A binder for this DUF4304 domain-containing protein from Micrococcales faced a mixed chemical surface. The site spread across strands, loops and helices, and it set arginines, glutamines and acidic residues among aromatic and aliphatic side chains. Covering such a surface strips water from polar groups, a cost that must be repaid by new hydrogen bonds, ion pairs and buried hydrocarbon.

Target sequence: MSRNVIQTTIDDFMKSAGFSKKSGSWYRTTDEVITVVELQKSQYGLQYFVNIGLWLRPLGKATAPKEQVCHVRTRLSGLVGNEEGQLEALLDLGVPTPDSERAEKLTTFFEAHMGPALEPVASLESLRAGAGRKVVAASLVRGPAQGLLAV

Starting minibinder, 66 residues long: NKLTMEELVEQGLKLIRKFIKENLDEPDEEDIPFITDQISYIAQDMLKDKKEKEELKKLLIKEYFG

The two are predicted to dock like this:
């Protein structure tokens, strides 16, 4: 069961950020929000995507929801502005980069962008009116969640 | 090697139908945003060129919902 450098790097980051891995995704559960991070491999190449889902617990019971069914969904690439191309290249094993360099750059990228994006999405208060609002603005929000999040 | 836009639309429709079958039970109007978002992800998966992704996304939305 061989894991590539993208898989090991994100796993190290997510575990250090306090997430628990289950069935190919990483989960953080608070009283109000289950945060789901999924590493998705493209079926059309060696490209990976980092998908982020928020399950708003007042809207329904779940323990480990798939990212695809979450109330708020986004990709990390949609949160990084003009650095999207750099992220896509680091997440593409078809772009040759030594493993140690890829791991170092991905770790730096996750610390600069994913960590800050995941920090303010643990509560409804932050998602409604705090720093989490910026993440919600970049996300697709299901109808019931639009009311709950006042969007 | 390269698929035509028509072939990409056919493949994309199969992928979105699979997504619905595996992840949504009896989808309704509330699920339109989720389906639309998944269509965007499918286009991102299939193509790298920005103009081609936008065209595929538009065609998939039209064919799936229209």
């Amino acid at each position: 069961m061989s894991r590539n450098v993208i898989q090991t790097t994100i796993d190290d980051f997510m575990k250090s950020a306090g997430f628990s891995k289950k069935s190919g995704s990483w989960y953080r559960t608070t009283d109000e929000v289950i945060t789901v991070v999924e590493l998705q491999k493209s079926q059309y190449g060696l490209q990976y995507f980092v998908n982020i889902g928020l399950w708003l617990r007042p809207l329904g019971k779940a323990t480990a929801p798939k990212e695809q069914v979450c109330h708020v969904r986004t990709r990390l690439s949609g949160l990084v502005g003009n650095e999207e191309g750099q992220l896509e290249a680091l997440l593409d094993l078809g772009v040759p980069t030594p493993d140690s360099e890829r791991a170092e750059k991905l770790t730096t990228f996750f610390e600069a962008h994913m960590g800050p994006a995941l920090e303010p999405v643990a509560s409804l208060e932050s998602l409604r009116a705090g720093a989490g609002r910026k993440v919600v603005a970049a996300s697709l929000v299901r109808g019931p969640a639009q009311g709950l999040l006042a969007v | 090697n390269k698929l035509t836009m028509e072939e990409l639309v056919e493949q994309g429709l199969k992928l979105i139908r699979k997504f619905i079958k595996e992840n949504l039970d009896e989808p309704d109007e509330e699920d339109i945003p989720f389906i639309t978002d998944q269509i965007s992800y499918i286009a991102q998966d299939m193509l790298k060129d920005k103009k081609e992704k936008e065209e595929l996304k538009k065609l998939l939305i039209k064919e799936y919902f229209g």

All structures and binding changes described here were computational predictions, not laboratory observations.

In the starting design, helix 2 supplied most of the contacts. Its Phe34, Gln38, Tyr41 and Asp45 faced a surface bearing target Arg142, Arg73 and Arg75, while Met46 met target Tyr44. From helix 1, Phe19 and Asn23 rested against target Gln68 and Val69, respectively. Each trial altered the running best, initially this design, and was compared with it.

## Trial 1: Q11V

After Q11V, the binder showed a predicted loss in affinity, and the mutation was dropped. Binder Gln11, in helix 1, had only grazed target Tyr44, and the valine variant could not be placed reliably. So faint a contact did not explain the loss, although valine is shorter, cannot hydrogen-bond through its side chain and suits a helix less well.

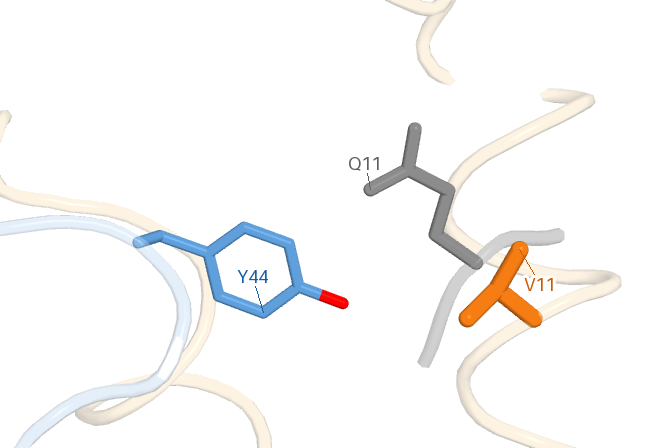
Q11V near target Tyr44, with the old side chain in gray, the new one in orange and the target in blue. Dashes in these pictures mark polar contacts in a single prediction; the description keeps to bonds found in a majority of the models.

## Trial 2: D45M

D45M was predicted to hinder binding and was not kept. Binder Asp45, in helix 2, had formed a salt bridge with target Arg75, a hydrogen bond to Gln40 and a backbone hydrogen bond to Ser42. The variant had no dependable binding geometry. Methionine lacks both the charge and the strong hydrogen-bond acceptors of a carboxylate, so it probably matched these polar surroundings poorly.

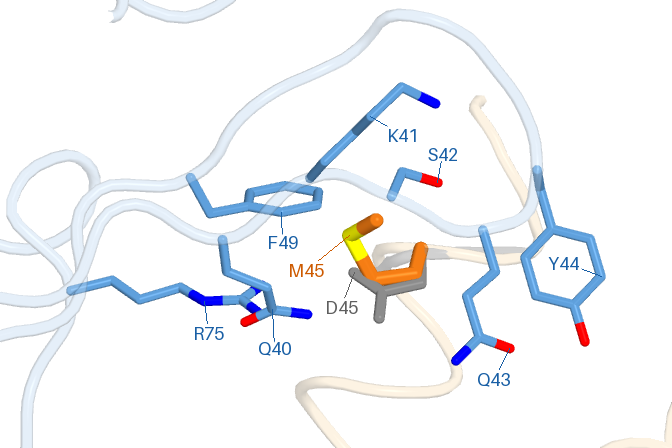
D45M laid onto the earlier pose, among target residues including Gln40, Ser42 and Arg75.

## Trial 3: Q38F/M46V

In a word, the prediction for Q38F/M46V was worse, and the starting design stayed. In binder helix 2, Gln38 had hydrogen-bonded to target Arg73, and Met46 had lain against target Tyr44. Phenylalanine could not make that bond, and valine had less reach than methionine. Either change might have been responsible, and the variant's uncertain placement offered no way to choose.

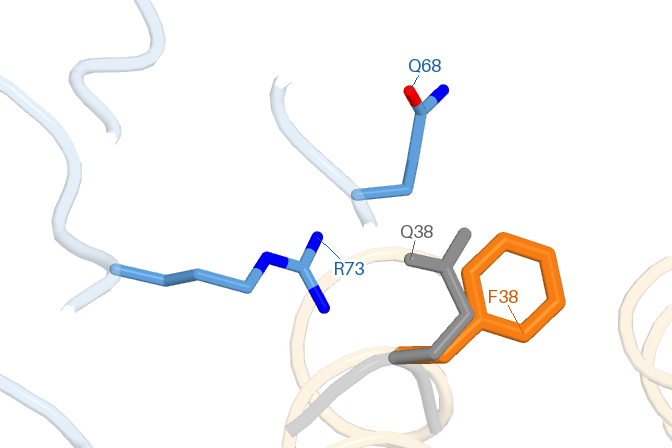
Q38F laid onto the earlier pose, beside target Gln68 and Arg73.

## Trial 4: Y41W/D45L

Against the target, Y41W/D45L was computed to perform worse than the running best and was set aside. Both helix 2 positions had engaged target Arg75, Tyr41 by packing and Asp45 by charge. No reliable complex emerged. Leucine resembles aspartate in shape but is nonpolar, so the result was consistent with a need for the carboxylate, though the bulkier tryptophan could also have interfered.

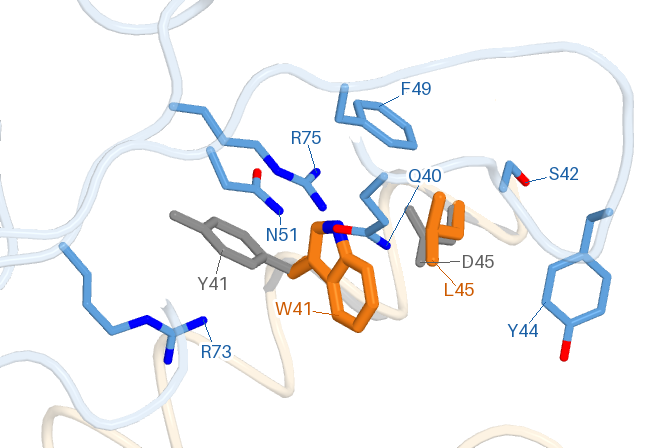
Y41W/D45L laid onto the earlier pose, with target residues including Gln40, Phe49, Arg73 and Arg75.

## Trial 5: P33I/D45Y

Variant P33I/D45Y was modelled as a compromised binder and was discarded. Binder Pro33, in helix 2, had made no lasting contact with the target, whereas tyrosine at position 45 replaced the charged partner of target Arg75 with a large neutral ring. The new contacts could not be established. Losing aspartate seemed the likelier cause, but replacing proline might also have altered the helix.

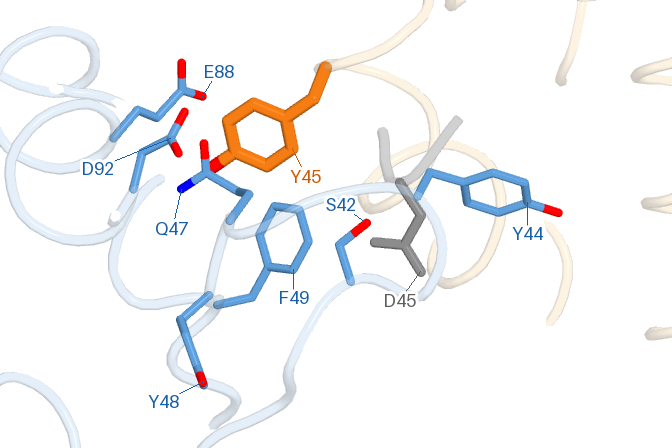
D45Y laid onto the earlier pose, with target residues including Ser42, Tyr44 and Phe49.

## Trial 6: P33D/F34L

P33D/F34L yielded a binder expected to grip the target less firmly, leaving the running best unchanged. Binder Phe34 had nestled against target Arg73 and Arg142. An aromatic face can interact favorably with arginine's flat, positive guanidinium group, and leucine has no such face. This explanation remained tentative, since the variant's position was unresolved and residue 33 had also gained a charge.

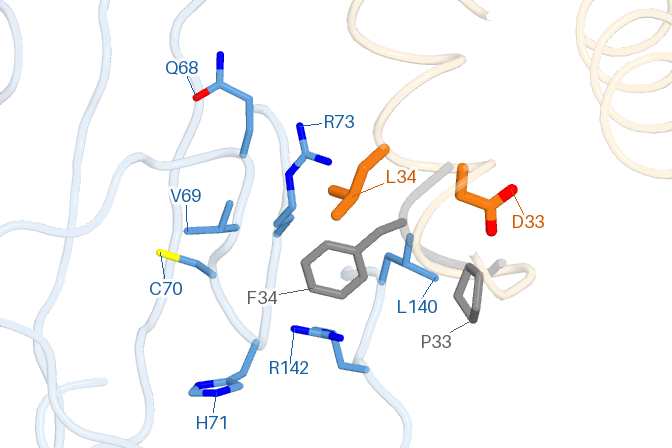
P33D/F34L laid onto the earlier pose, with target residues including Arg73, Leu140 and Arg142.

## Trial 7: F34Y

After F34Y, the binder showed a large gain in predicted affinity and became the running best. Binder Tyr34 preserved the packing against target Arg73 and Arg142, extended it to Leu140 and Val141, and hydrogen-bonded to Arg73. Nearby, the backbone of binder Glu30 gained a hydrogen bond to target Gln146, and binder Asp31 gained one to the backbone of target Gly143.

The only chemical difference was a hydroxyl group. It plausibly anchored a ring that already fitted, helping the neighboring part of helix 2 settle against the target.

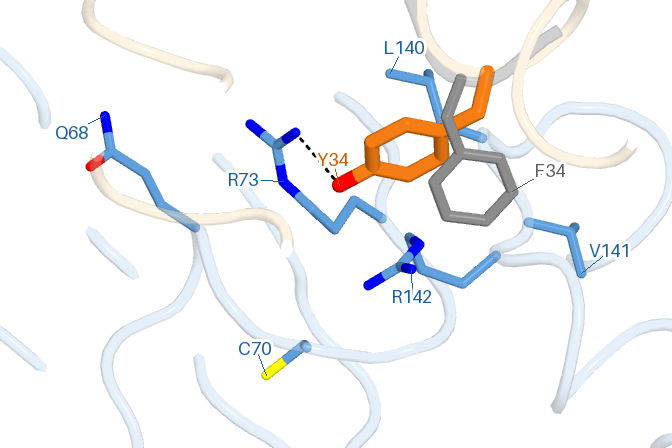
F34Y with the old binder laid onto the new pose, among target residues including Arg73, Leu140, Val141 and Arg142.

## Trial 8: Q38D

Q38D greatly hindered predicted binding, so the F34Y design was retained. Binder Gln38 had hydrogen-bonded to target Arg73. An acid might seem a natural partner for arginine, yet no credible bound arrangement resulted. Aspartate is shorter by a methylene group and lacks the amide, suggesting that reach and bonding geometry mattered more here than opposite charge.

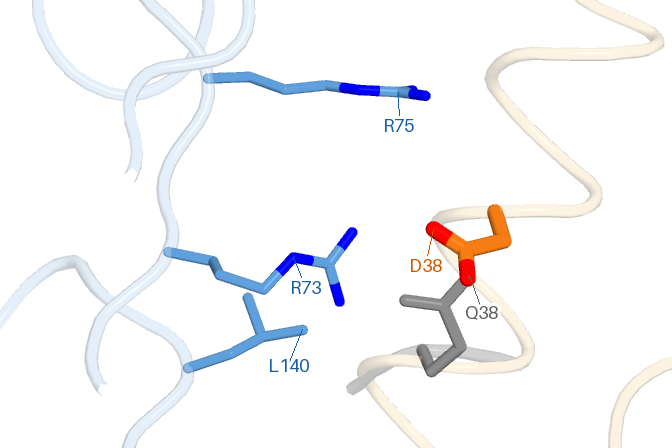
Q38D laid onto the earlier pose, beside target Arg73, Arg75 and Leu140.

## Trial 9: M46G

Put briefly, the computed result for M46G was far worse, and methionine was kept. Binder Met46 had leaned on the ring of target Tyr44, while the glycine variant found no well-defined placement. Removing the side chain eliminated that packing surface, and glycine's flexibility may also have loosened the end of helix 2.

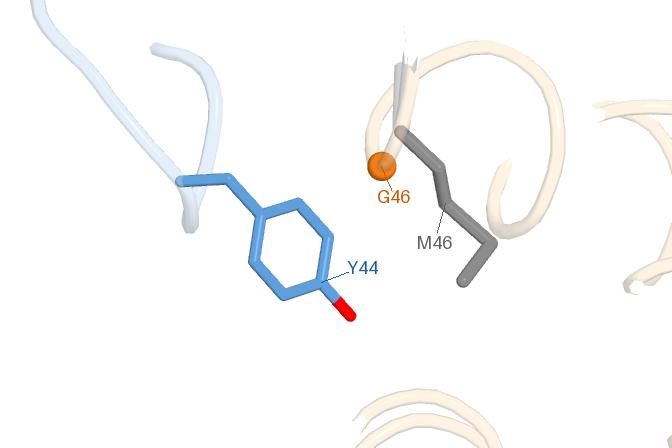
M46G beside target Tyr44.

## Trial 10: L24K

The L24K variant performed far worse than the running best in the prediction and was rejected. Binder Leu24, in the loop between helices 1 and 2, had rested against target Arg142. Lysine would have brought a positive charge near that arginine. Repulsion was a reasonable inference, although no trustworthy complex was available to support it.

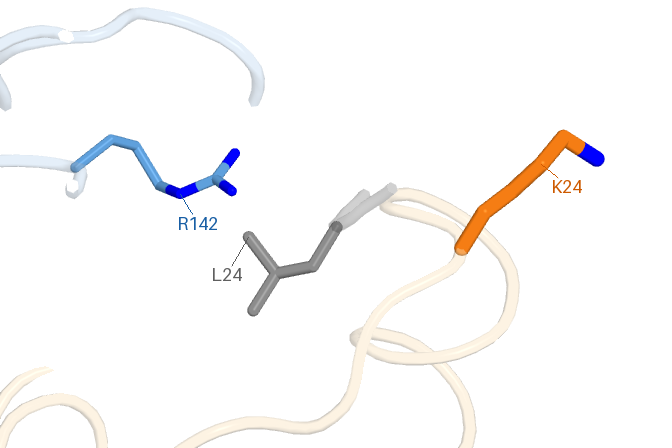
L24K laid onto the earlier pose, beside target Arg142.

## Trial 11: N23Q

Variant N23Q was modelled as a severely compromised binder and was not carried forward. Binder Asn23, in helix 1, had fitted against target Gln68 and Val69. Glutamine kept the amide but held it farther out, and the binding geometry became uncertain. A snug fit may have been disturbed, but the contacts did not account for so large a loss.

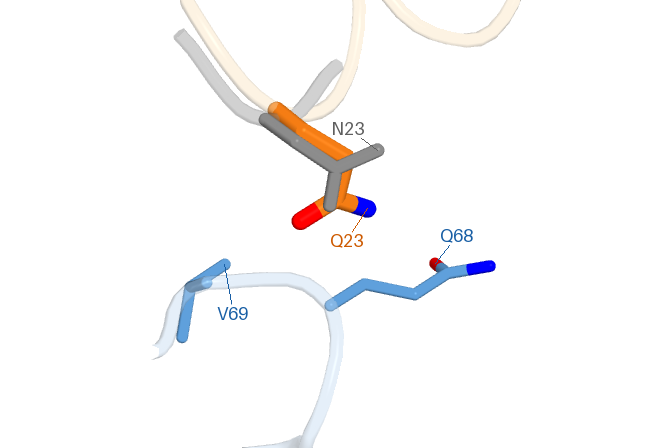
N23Q beside target Gln68 and Val69.

## Trial 12: D25Y/Y34W

D25Y/Y34W gave a binder predicted to hold the target far less firmly, and neither mutation was kept. Binder Asp25, in the loop, had merely brushed target Arg142, whereas Tyr34 had hydrogen-bonded to target Arg73 and lain along Leu140, Val141 and Arg142. The variant could not be positioned with confidence. Tryptophan's greater bulk and missing hydroxyl were plausible causes, though an effect of Tyr25 could not be excluded.

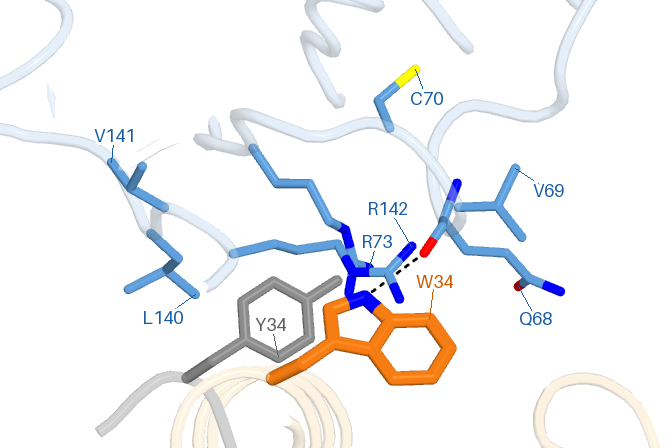
Y34W among target residues including Gln68, Arg73, Leu140 and Arg142.

## Trial 13: L15E/D25V

After L15E/D25V, the binder showed a gain in computed affinity, and both mutations joined F34Y in the running best. In helix 1, Leu15 had scarcely reached target Tyr44, but Glu15 hydrogen-bonded to it, a role well suited to a carboxylate near a tyrosine. In the loop, Val25 made a backbone hydrogen bond to target Arg142, perhaps reflecting a shift in loop shape. Binder Asp45 also gained contact with target Phe49. Neither mutation was tested alone, so the credit could not be divided.

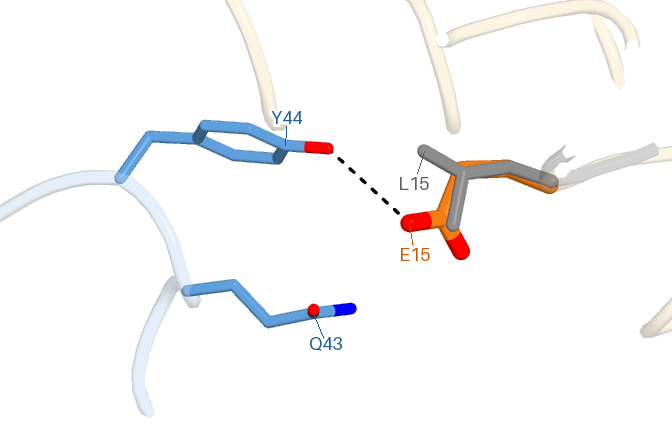
L15E beside target Gln43 and Tyr44.

## Trial 14: D45S

D45S was predicted to hinder binding severely, and aspartate stayed. Binder Ser45 kept the backbone hydrogen bond to target Ser42 and the packing against Phe49, but lost the salt bridge with Arg75 and the hydrogen bond to Gln40. Binder Gln44 also lost contact with target Phe49. Since a small polar residue fared poorly, as the larger substitutions had, the missing carboxylate was a better common explanation than crowding.

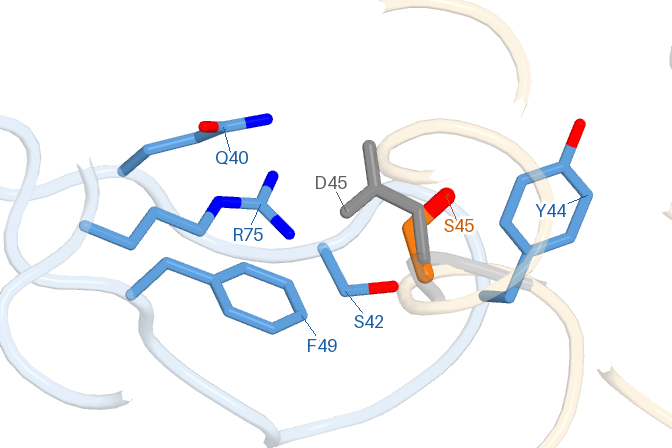
D45S among target Gln40, Ser42, Tyr44, Phe49 and Arg75.

## Trial 15: E26D/Y34L

In short, E26D/Y34L was predicted to be far worse, and the running best stood. Binder Leu34 touched only target Arg142, giving up tyrosine's contacts with Arg73, Leu140 and Val141. In the binder loop, Asp26 lost the faint contact that Glu26 had made with target Arg142. Binder Leu24 and Val25 also disengaged from that arginine, and Phe19 from target Arg73, although Asp45 gained packing against target Tyr44. Removing the ring and hydroxyl probably mattered most, but the paired mutations left this unproven.

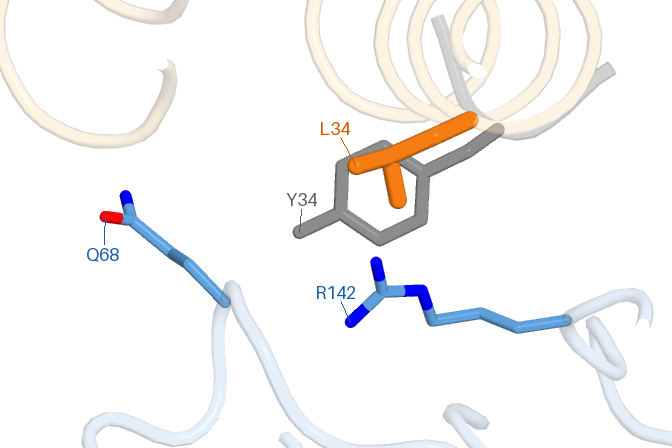
Y34L with the old binder laid onto the new pose, beside target Gln68 and Arg142.

## Trial 16: D37L

D37L yielded a binder expected to grip the target more firmly, and it became the running best. In helix 2, Asp37 had lain against target Leu140, placing a charge beside hydrocarbon. Leu37 kept that contact and also reached target Arg73, probably providing a nonpolar surface that was easier to bury.

Other contacts shifted as well. Binder Gln11 gained packing and a hydrogen bond with target Tyr44, and binder Asn23 hydrogen-bonded to target Gln68. Meanwhile, binder Phe19 parted from target Arg73, and binder Leu24 and Val25 from target Arg142, so those contacts appeared dispensable in this setting.

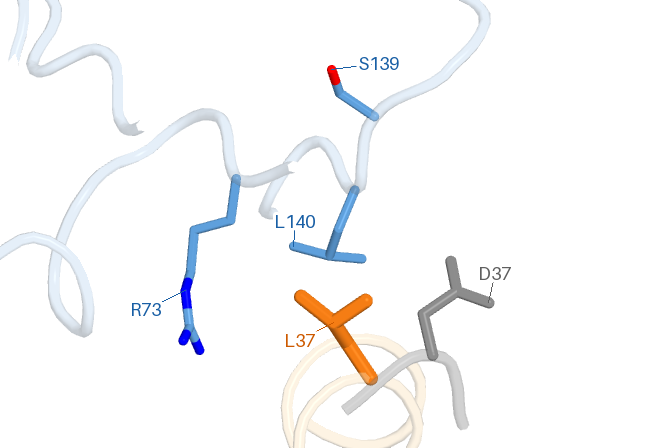
D37L beside target Arg73, Ser139 and Leu140.

## The resulting design

The best design overall was L15E/D25V/F34Y/D37L. It was predicted to bind far better than the starting design, and its interface was modelled with confidence.

Final sequence: NKLTMEELVEQGLKEIRKFIKENLVEPDEEDIPYITLQISYIAQDMLKDKKEKEELKKLLIKEYFG

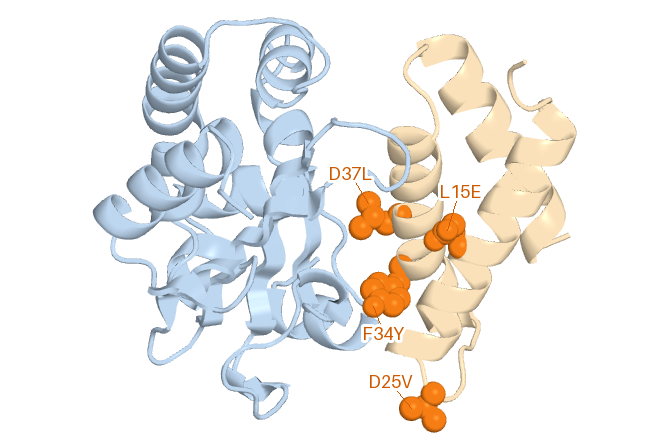
The whole final complex, with the target in pale blue, the binder in pale orange and side chains that differ from the start as orange spheres.

## What the target asked of a binder

The predictions favored an interface carried by helix 2, with tyrosine at position 34 against target Arg73 and Arg142, and leucine at 37 against target Arg73 and Leu140. They also favored keeping glutamine at 38 to reach target Arg73, aspartate at 45 near target Ser42, and methionine at 46 against target Tyr44. The exact polar partners varied between models. In the final complex, binder Tyr34 hydrogen-bonded to the backbone of target Gln68, while binder Asp45 bonded to target Ser42 and the Gln43 backbone, without its earlier salt bridge. Binder Tyr41 and Gln44 still engaged target Arg75, and binder Lys48 paired with target Asp92.

In helix 1, the favored design offered polar side chains of suitable length: Gln11 and Glu15 toward target Tyr44, and Asn23 toward target Gln68. The support for Glu15 came only in combination with Val25. The predictions argued against removing the carboxylate at 45, shortening residues 11, 38 or 46, lengthening residue 23, or placing lysine at 24. Leucine and tryptophan at 34 also looked unfavorable, though they were tested only alongside other mutations. Even on this arginine-rich surface, the predictions favored negative charge only at particular positions, with an aromatic ring or hydrocarbon where the target offered a surface to pack against.